# Side-chain changes in a minibinder against toxin HicA

The target is toxin HicA from Candidatus Buchananbacteria.

Target sequence: MGHYANVKSKKFIRFLKALANKNPDLELSGGGRHPYKLACIHNGESIPIPSGHAEINKHIVKDIKDYLVEWGICSEEYFDNSV

Starting binder sequence: SEQRRLEQTAEALLRLYPPEVFAKPLSRRRWRAMVAEARRRGLSPEEHLAVIRIAIARAARLL

The two are predicted to dock like this:
């Protein structure tokens, strides 16, 4: 529904780092001069994580949530309670 | 037991796909086909991920 409005980029990256830290099937790469990319190591798919603005577009946040759920990394409920 | 169910599902996948399939990242189409098989067996997405880990490890022994 109108979820994921006002998601702060720095906080969201921190959440993704924590998630990748505890799940070896999830990889967060990049940072510094390169865009962050989130991937499931088993299926060769990656999704770029925008970091050039203070907030992340809600549709991008939803897309990332959908991948994490489809990949079996976390539940939608866990994601919604964390983001 | 849950572990036995996961192992049996991984065996089923290796009957459907040759071991070489698991030696490289799975295409999105193939991933979705495997998810559909896991769903028919009543597996959650998390259980499916565990099945893939088992299938990869078993496939590596066959290559």
């Amino acid at each position: 529904m109108g979820h994921y409005a006002n998601v702060k980029s720095k906080k969201f990256i921190r959440f993704l780092k924590a998630l990748a830290n505890k799940n070896p099937d999830l990889e967060l790469s990049g940072g510094g001069r390169h865009p962050y990319k989130l991937a499931c190591i088993h299926n060769g798919e990656s999704i770029p994580i925008p970091s050039g603005h203070a907030e992340i577009n809600k549709h991008i946040v939803k897309d990332i949530k959908d991948y994490l759920v489809e990949w079996g990394i976390c539940s939608e409920e866990y994601f919604d309670n964390s983001v | 037991s849950e572990q036995r169910r996961l192992e049996q599902t991984a065996e089923a996948l290796l009957r459907l796909y040759p071991p070489e399939v698991f030696a490289k990242p799975l295409s999105r189409r193939r991933w979705r086909a495997m998810v559909a098989e896991a769903r028919r067996r009543g597996l959650s997405p998390e259980e499916h991920l565990a099945v893939i880990r088992i299938a990869i490890a078993r496939a590596a022994r066959l290559l």

Nothing here comes from an assay: all structures and effects on binding are a model's predictions.

## The binder's loop and neighbouring helices

What does Pro25Asn + Leu49Tyr do to the starting binder?

The variant ranks worse and is dropped. Originally, binder Pro25 rests against target Asn43, and Leu49, in binder helix 4, against target Asp25. The variant cannot be placed reliably on the target, so its contacts are unknown. Losing proline's rigidity or adding tyrosine's bulk could be responsible.

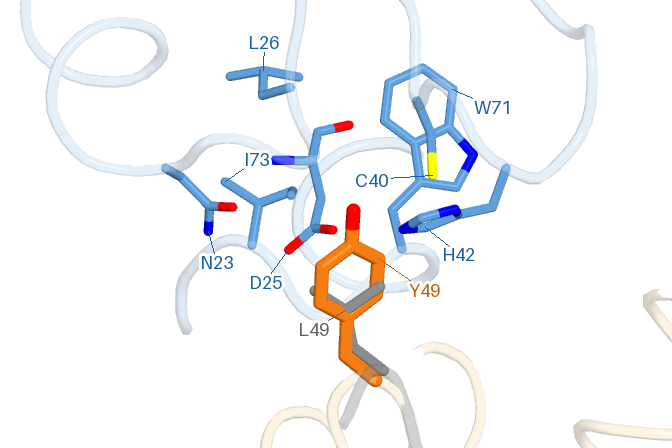
Leu49Tyr overlaid on the earlier pose, with the old side chain gray, the new one orange, and target residues including Asp25, His42 and Trp71 blue. Throughout, dashed lines are the polar contacts of just the one model drawn; a bond that most other predictions lack is treated as absent in the text.

How does Leu26Ile, in the binder's loop, compare with the start?

It ranks better and is carried forward. Either residue forms a backbone-to-backbone hydrogen bond with target His42, but binder Trp31 now also packs against target Cys40 and His42. Isoleucine branches closer to the backbone, which may shape the loop in a way that settles the tryptophan.

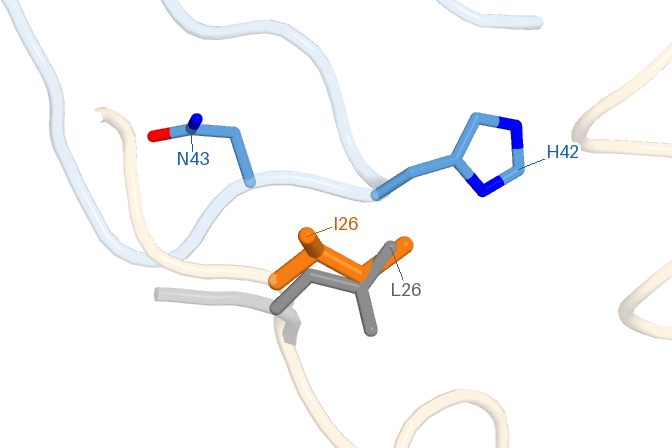
Leu26Ile beside target His42 and Asn43.

With Ile26 in place, what follows from Pro25Ala + Arg28Glu?

This pair ranks far worse and is discarded. Binder Pro25 had touched target Asn43 and Gly44, while Arg28, in binder helix 3, had hydrogen-bonded to target Tyr67 and formed a salt bridge with Glu70. No dependable pose emerges. Repulsion between the new glutamate and target Glu70 is plausible, though the loop change may contribute.

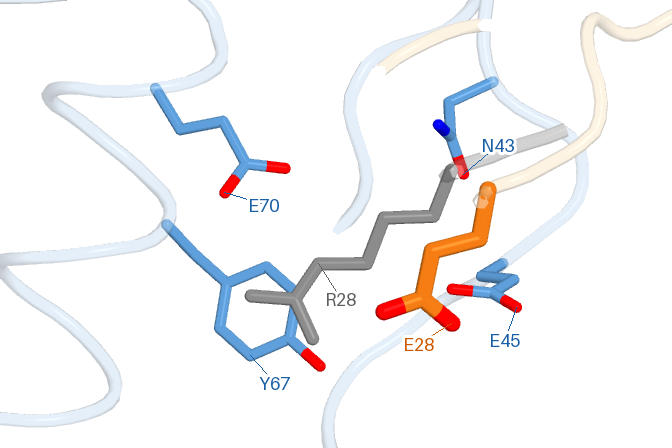
Arg28Glu overlaid on the earlier pose, near target Asn43, Glu45, Tyr67 and Glu70.

## Around target Asp25

Where does Arg39Lys + Arg53Asn stand against the best design so far?

It ranks better, and both changes are kept. In binder helix 4, position 53 trades its salt bridge with target Asp25 for hydrogen bonds to Asp25 and His42, a role suited to asparagine's amide. Binder position 39 has no lasting target contact either way, and Trp31 loses target Cys40. Neither change can be credited alone.

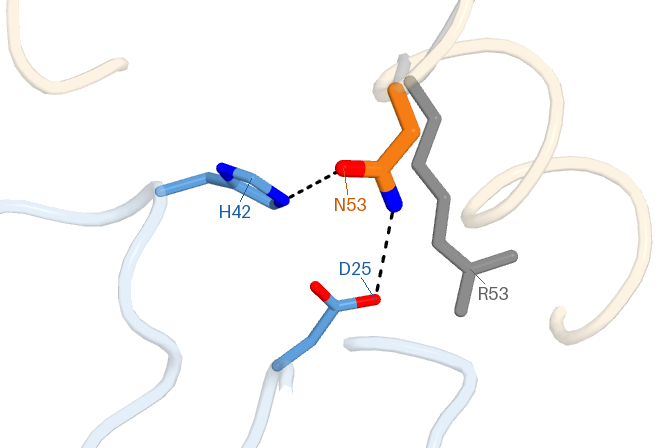
Arg53Asn with target Asp25 and His42.

What happens when Val35Thr + His48Arg + Asn53Arg comes next?

The variant ranks better and becomes the best design so far. Binder Arg53 regains its salt bridge with target Asp25. Binder position 35 still only grazes target Glu70, and position 48 still has no steady partner.

Elsewhere, binder Arg28, Trp31 and Glu46 gain packing against target Glu45, Cys40 and Cys74, respectively, while binder Pro25 loses target Gly44 and binder Ile52 loses target His42. With the changes bundled, this does not establish that arginine beats asparagine.

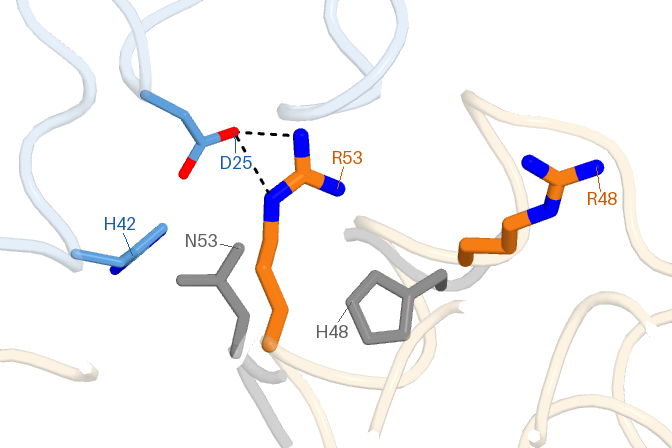
Asn53Arg and His48Arg, shown with target Asp25 and His42.

How does that design respond to Arg53Trp alone?

It ranks far worse, so arginine stays. Binder Arg53 had lain against target Asp25 and paired with its charge; with tryptophan, the binder's placement becomes uncertain. A bulky, uncharged ring cannot form that salt bridge and probably fits this polar spot poorly.

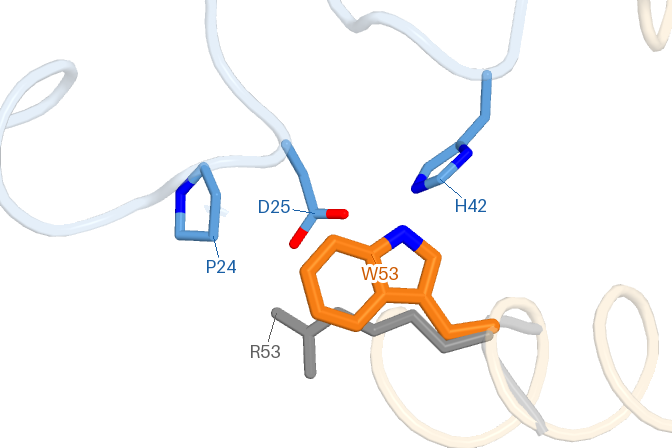
Arg53Trp overlaid on the earlier pose, near target Pro24, Asp25 and His42.

## The target's loops at Ser75, His42 and Asp25

What is the effect of Glu46Asp, which shortens a side chain in binder helix 4?

The variant ranks far worse and is set aside. Binder Glu46 packs against target Cys74 and hydrogen-bonds to the backbone of Ser75, whereas aspartate merely brushes target Gly72. Binder Arg28 and Trp31 also lose packing against target Glu45 and Glu70, respectively. Since the charge is unchanged, reach appears to be what matters.

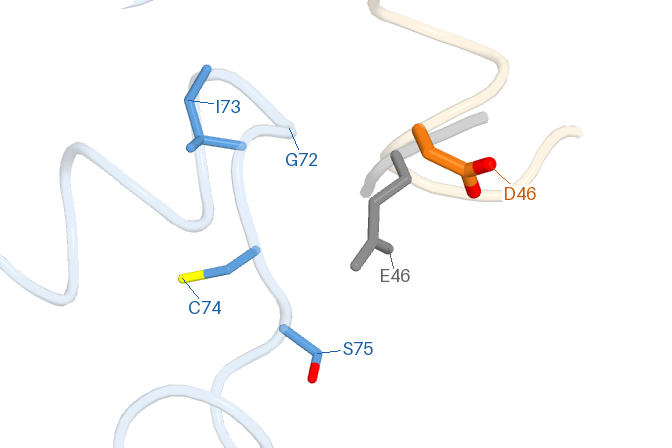
Glu46Asp beside target Gly72, Ile73, Cys74 and Ser75.

How does Ile26Ala + Arg53Lys + Ile56Leu fare?

It ranks far worse and is not adopted. The changed residues' contacts do not explain why: Ala26 keeps the backbone bond to target His42 and adds one to Gly44, Lys53 keeps the salt bridge to target Asp25, and Leu56 still meets target His42. Binder Arg28 does lose target Glu45, and binder Trp31 loses target Cys40, suggesting an indirect effect on packing.

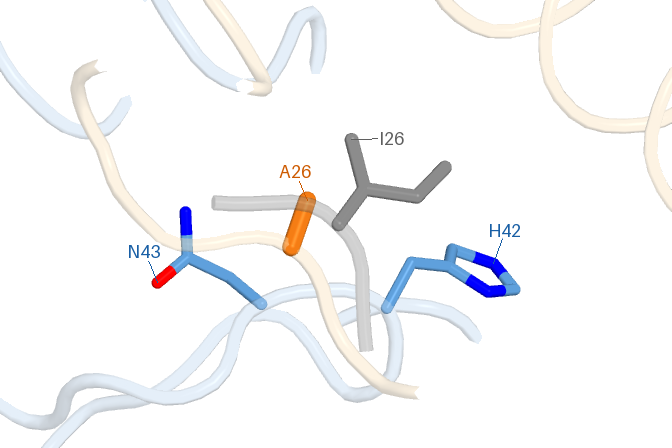
Ile26Ala with target His42 and Asn43.

What about Ala23Ser + Ile26Leu + Lys39Arg?

This combination ranks far worse, leaving the best design so far unchanged. Of these binder positions, only 26 had a steady contact, its backbone bond to target His42, and the variant has no trustworthy pose. Leu26 and Arg39 were both compatible with a pose in the starting design, so Ser23, in helix 2, or the altered sequence context may be involved. The contacts leave this unexplained.

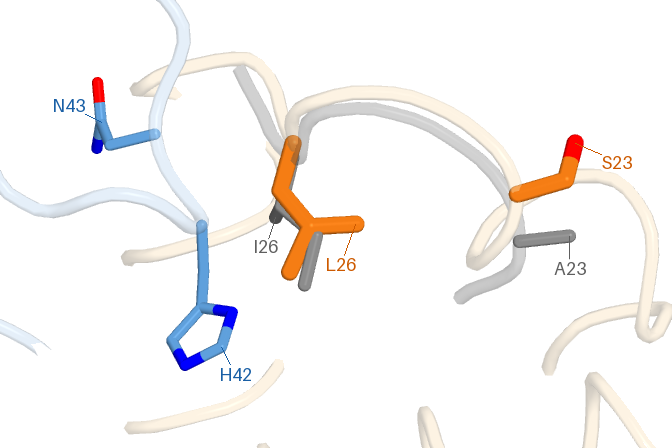
Ile26Leu and Ala23Ser, shown with target His42 and Asn43.

What does Arg53Lys do by itself?

It ranks better and is carried forward. Like arginine, binder Lys53 packs against target Asp25 and forms a salt bridge with it, so the contacts offer no clear reason for the gain. The result does clarify Ile26Ala + Arg53Lys + Ile56Leu: its decline traces to adding Ile26Ala, Ile56Leu or both.

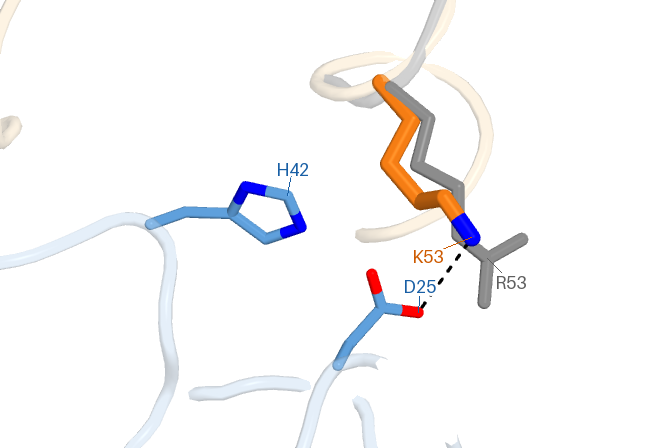
Arg53Lys with target Asp25 and His42.

## Target Glu70 and the loop beyond it

With Lys53 adopted, how does Pro25Ala + Arg28Lys + Glu46Asp compare?

The variant ranks far worse and is dropped. Binder Ala25 still touches target Asn43, but Lys28 pairs with target Glu45 in place of arginine's partners, Tyr67 and Glu70. Binder Asp46 again only skims target Gly72. Packing also disappears between binder Trp31 and target Glu70, and between binder Pro45 and target Val69. Glu46Asp was already costly alone, so the lysine's share is uncertain.

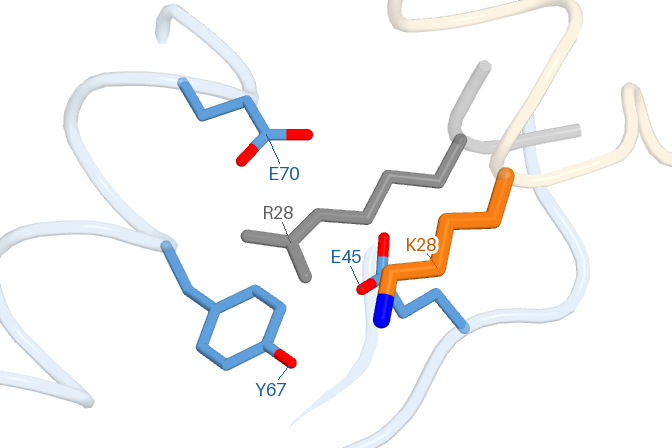
Arg28Lys among target Glu45, Tyr67 and Glu70.

What comes of Arg32His + Glu46His?

Together they rank far worse, and neither is kept. Arg32, in binder helix 3, had formed a salt bridge with target Glu70, which His32 hardly reaches. Binder His46 gives up target Cys74 and Ser75 for a faint touch on Gly72. Binder Arg28 and Pro45 lose packing against target Glu70 and Val69, respectively, although binder Pro25 regains target Gly44. Either histidine could account for the decline.

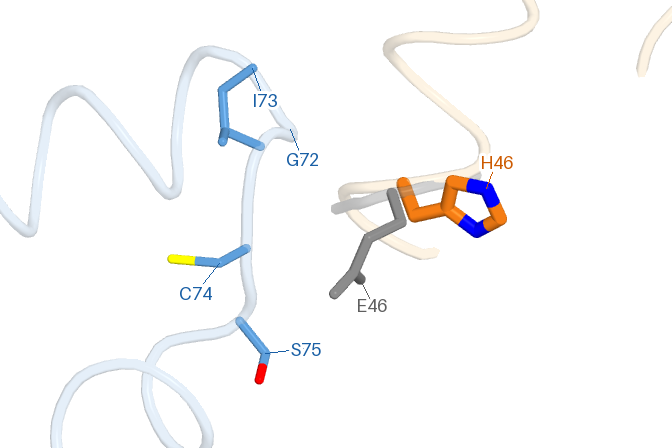
Glu46His beside target Gly72, Ile73, Cys74 and Ser75.

Where does Pro25Lys + Glu46Trp + Leu49Tyr land?

It ranks far worse and is discarded. Before the changes, binder Pro25 meets target Asn43, Glu46 holds target Cys74 and Ser75, and Leu49 lies against target Asp25 and Gly72. Afterwards, the model settles on no convincing arrangement. The aromatic rings may crowd the target's loops, but their effect cannot be separated from the loss of proline.

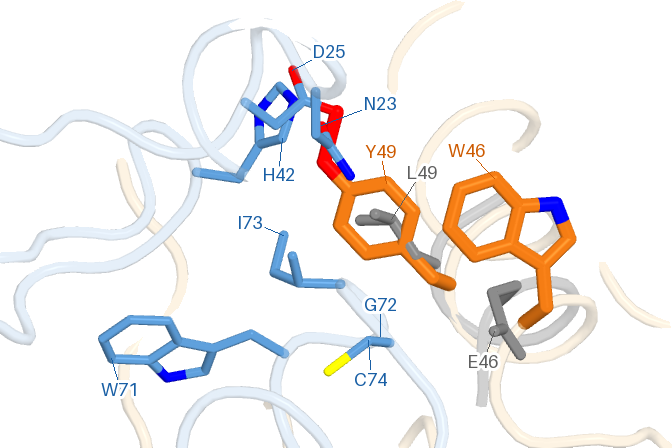
Leu49Tyr and Glu46Trp, with target residues including Asp25, Trp71, Gly72 and Cys74.

How does Arg32His do when binder Glu46 is left alone?

The single change ranks far worse, so Arg32 remains. The salt bridge to target Glu70 again dwindles to a marginal contact, and binder Arg28 stops packing against that glutamate. Histidine is shorter and mostly uncharged at neutral pH, which likely makes it a poor partner. This change is enough for a large drop, leaving the cost of Glu46His unknown.

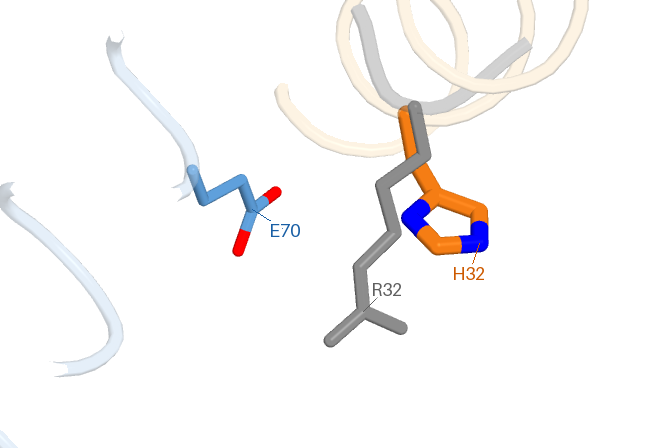
Arg32His opposite target Glu70.

## Across binder helices 3 and 4

What results from Arg28Glu + Leu49Phe + Ile56Val?

The variant ranks far worse and is not retained. Binder Arg28 had engaged target Tyr67 and Glu70, Leu49 had met target Asp25 and Gly72, and Ile56 had rested on target His42. As with the earlier variant containing Arg28Glu, no reliable pose is found. That fits repulsion from target Glu70, although neither variant isolates the charge reversal.

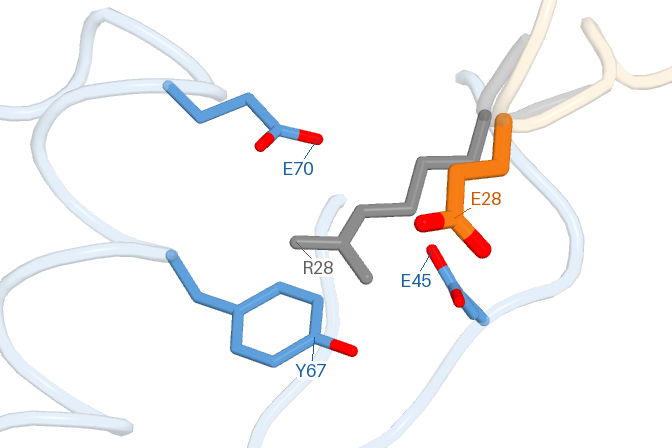
Arg28Glu overlaid on the earlier pose, beside target Glu45, Tyr67 and Glu70.

How does Arg28Lys + Leu49Ile + Lys53Gly rank?

It ranks far worse, and the best design so far stands. The pose is too uncertain to show what replaces the old contacts with target Tyr67, Glu70, Gly72 and Asp25. Glycine cannot supply binder Lys53's salt bridge and tends to destabilize helices, but the subtler changes at binder positions 28 and 49 may also matter.

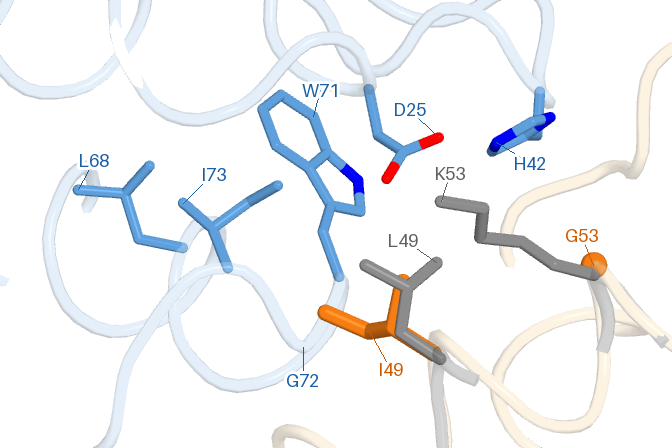
Leu49Ile and Lys53Gly overlaid on the earlier pose, with target residues including Asp25, His42 and Gly72.

## The whole interface

The best design overall carries Leu26Ile + Val35Thr + Arg39Lys + His48Arg + Arg53Lys. It ranks far better than the start, and its interface is predicted with confidence.

Final binder sequence: SEQRRLEQTAEALLRLYPPEVFAKPISRRRWRAMTAEAKRRGLSPEERLAVIKIAIARAARLL

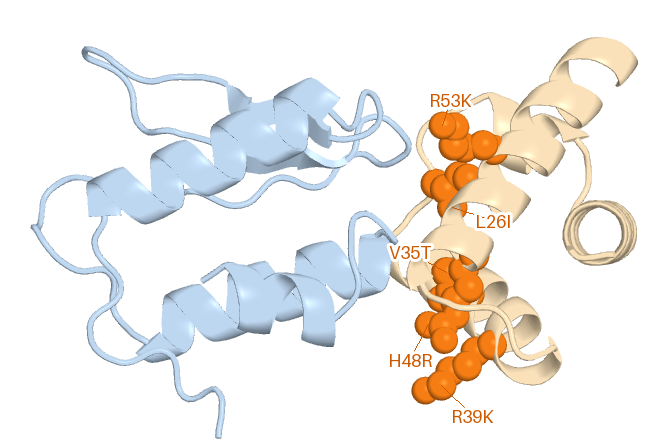
The final complex, with the target pale blue, the binder pale orange, and side chains that differ from the start as orange spheres.

The predictions favor long, positively charged side chains facing the target's acidic residues: binder Arg28 and Arg32 at target Glu70, with Arg28 also bonding to target Tyr67, and binder Lys53 at target Asp25. Position 53 also accommodates arginine or asparagine, though lysine outranks arginine in a direct comparison. At binder position 46, they favor glutamate, long enough to reach target Cys74 and the backbone of Ser75.

Around these polar contacts, the favored binder offers largely nonpolar side chains. Ile26 is preferred to leucine where the loop's backbone bonds to target His42. Trp31 packs against target Cys40, His42, Glu70 and Trp71 and hydrogen-bonds to the Glu70 backbone. Binder Pro25 meets target Asn43, Pro45 meets target Val69, Leu49 meets target Asp25 and Gly72, and Ile56 meets target His42. Apart from position 26, none of these is varied alone, so their individual requirements are less certain.

The clearest things to avoid in the binder, by these predictions, are histidine at 32, aspartate at 46 and tryptophan at 53. Every variant replacing Pro25, Arg28, Leu49 or Ile56 also ranks worse, though always with other changes present.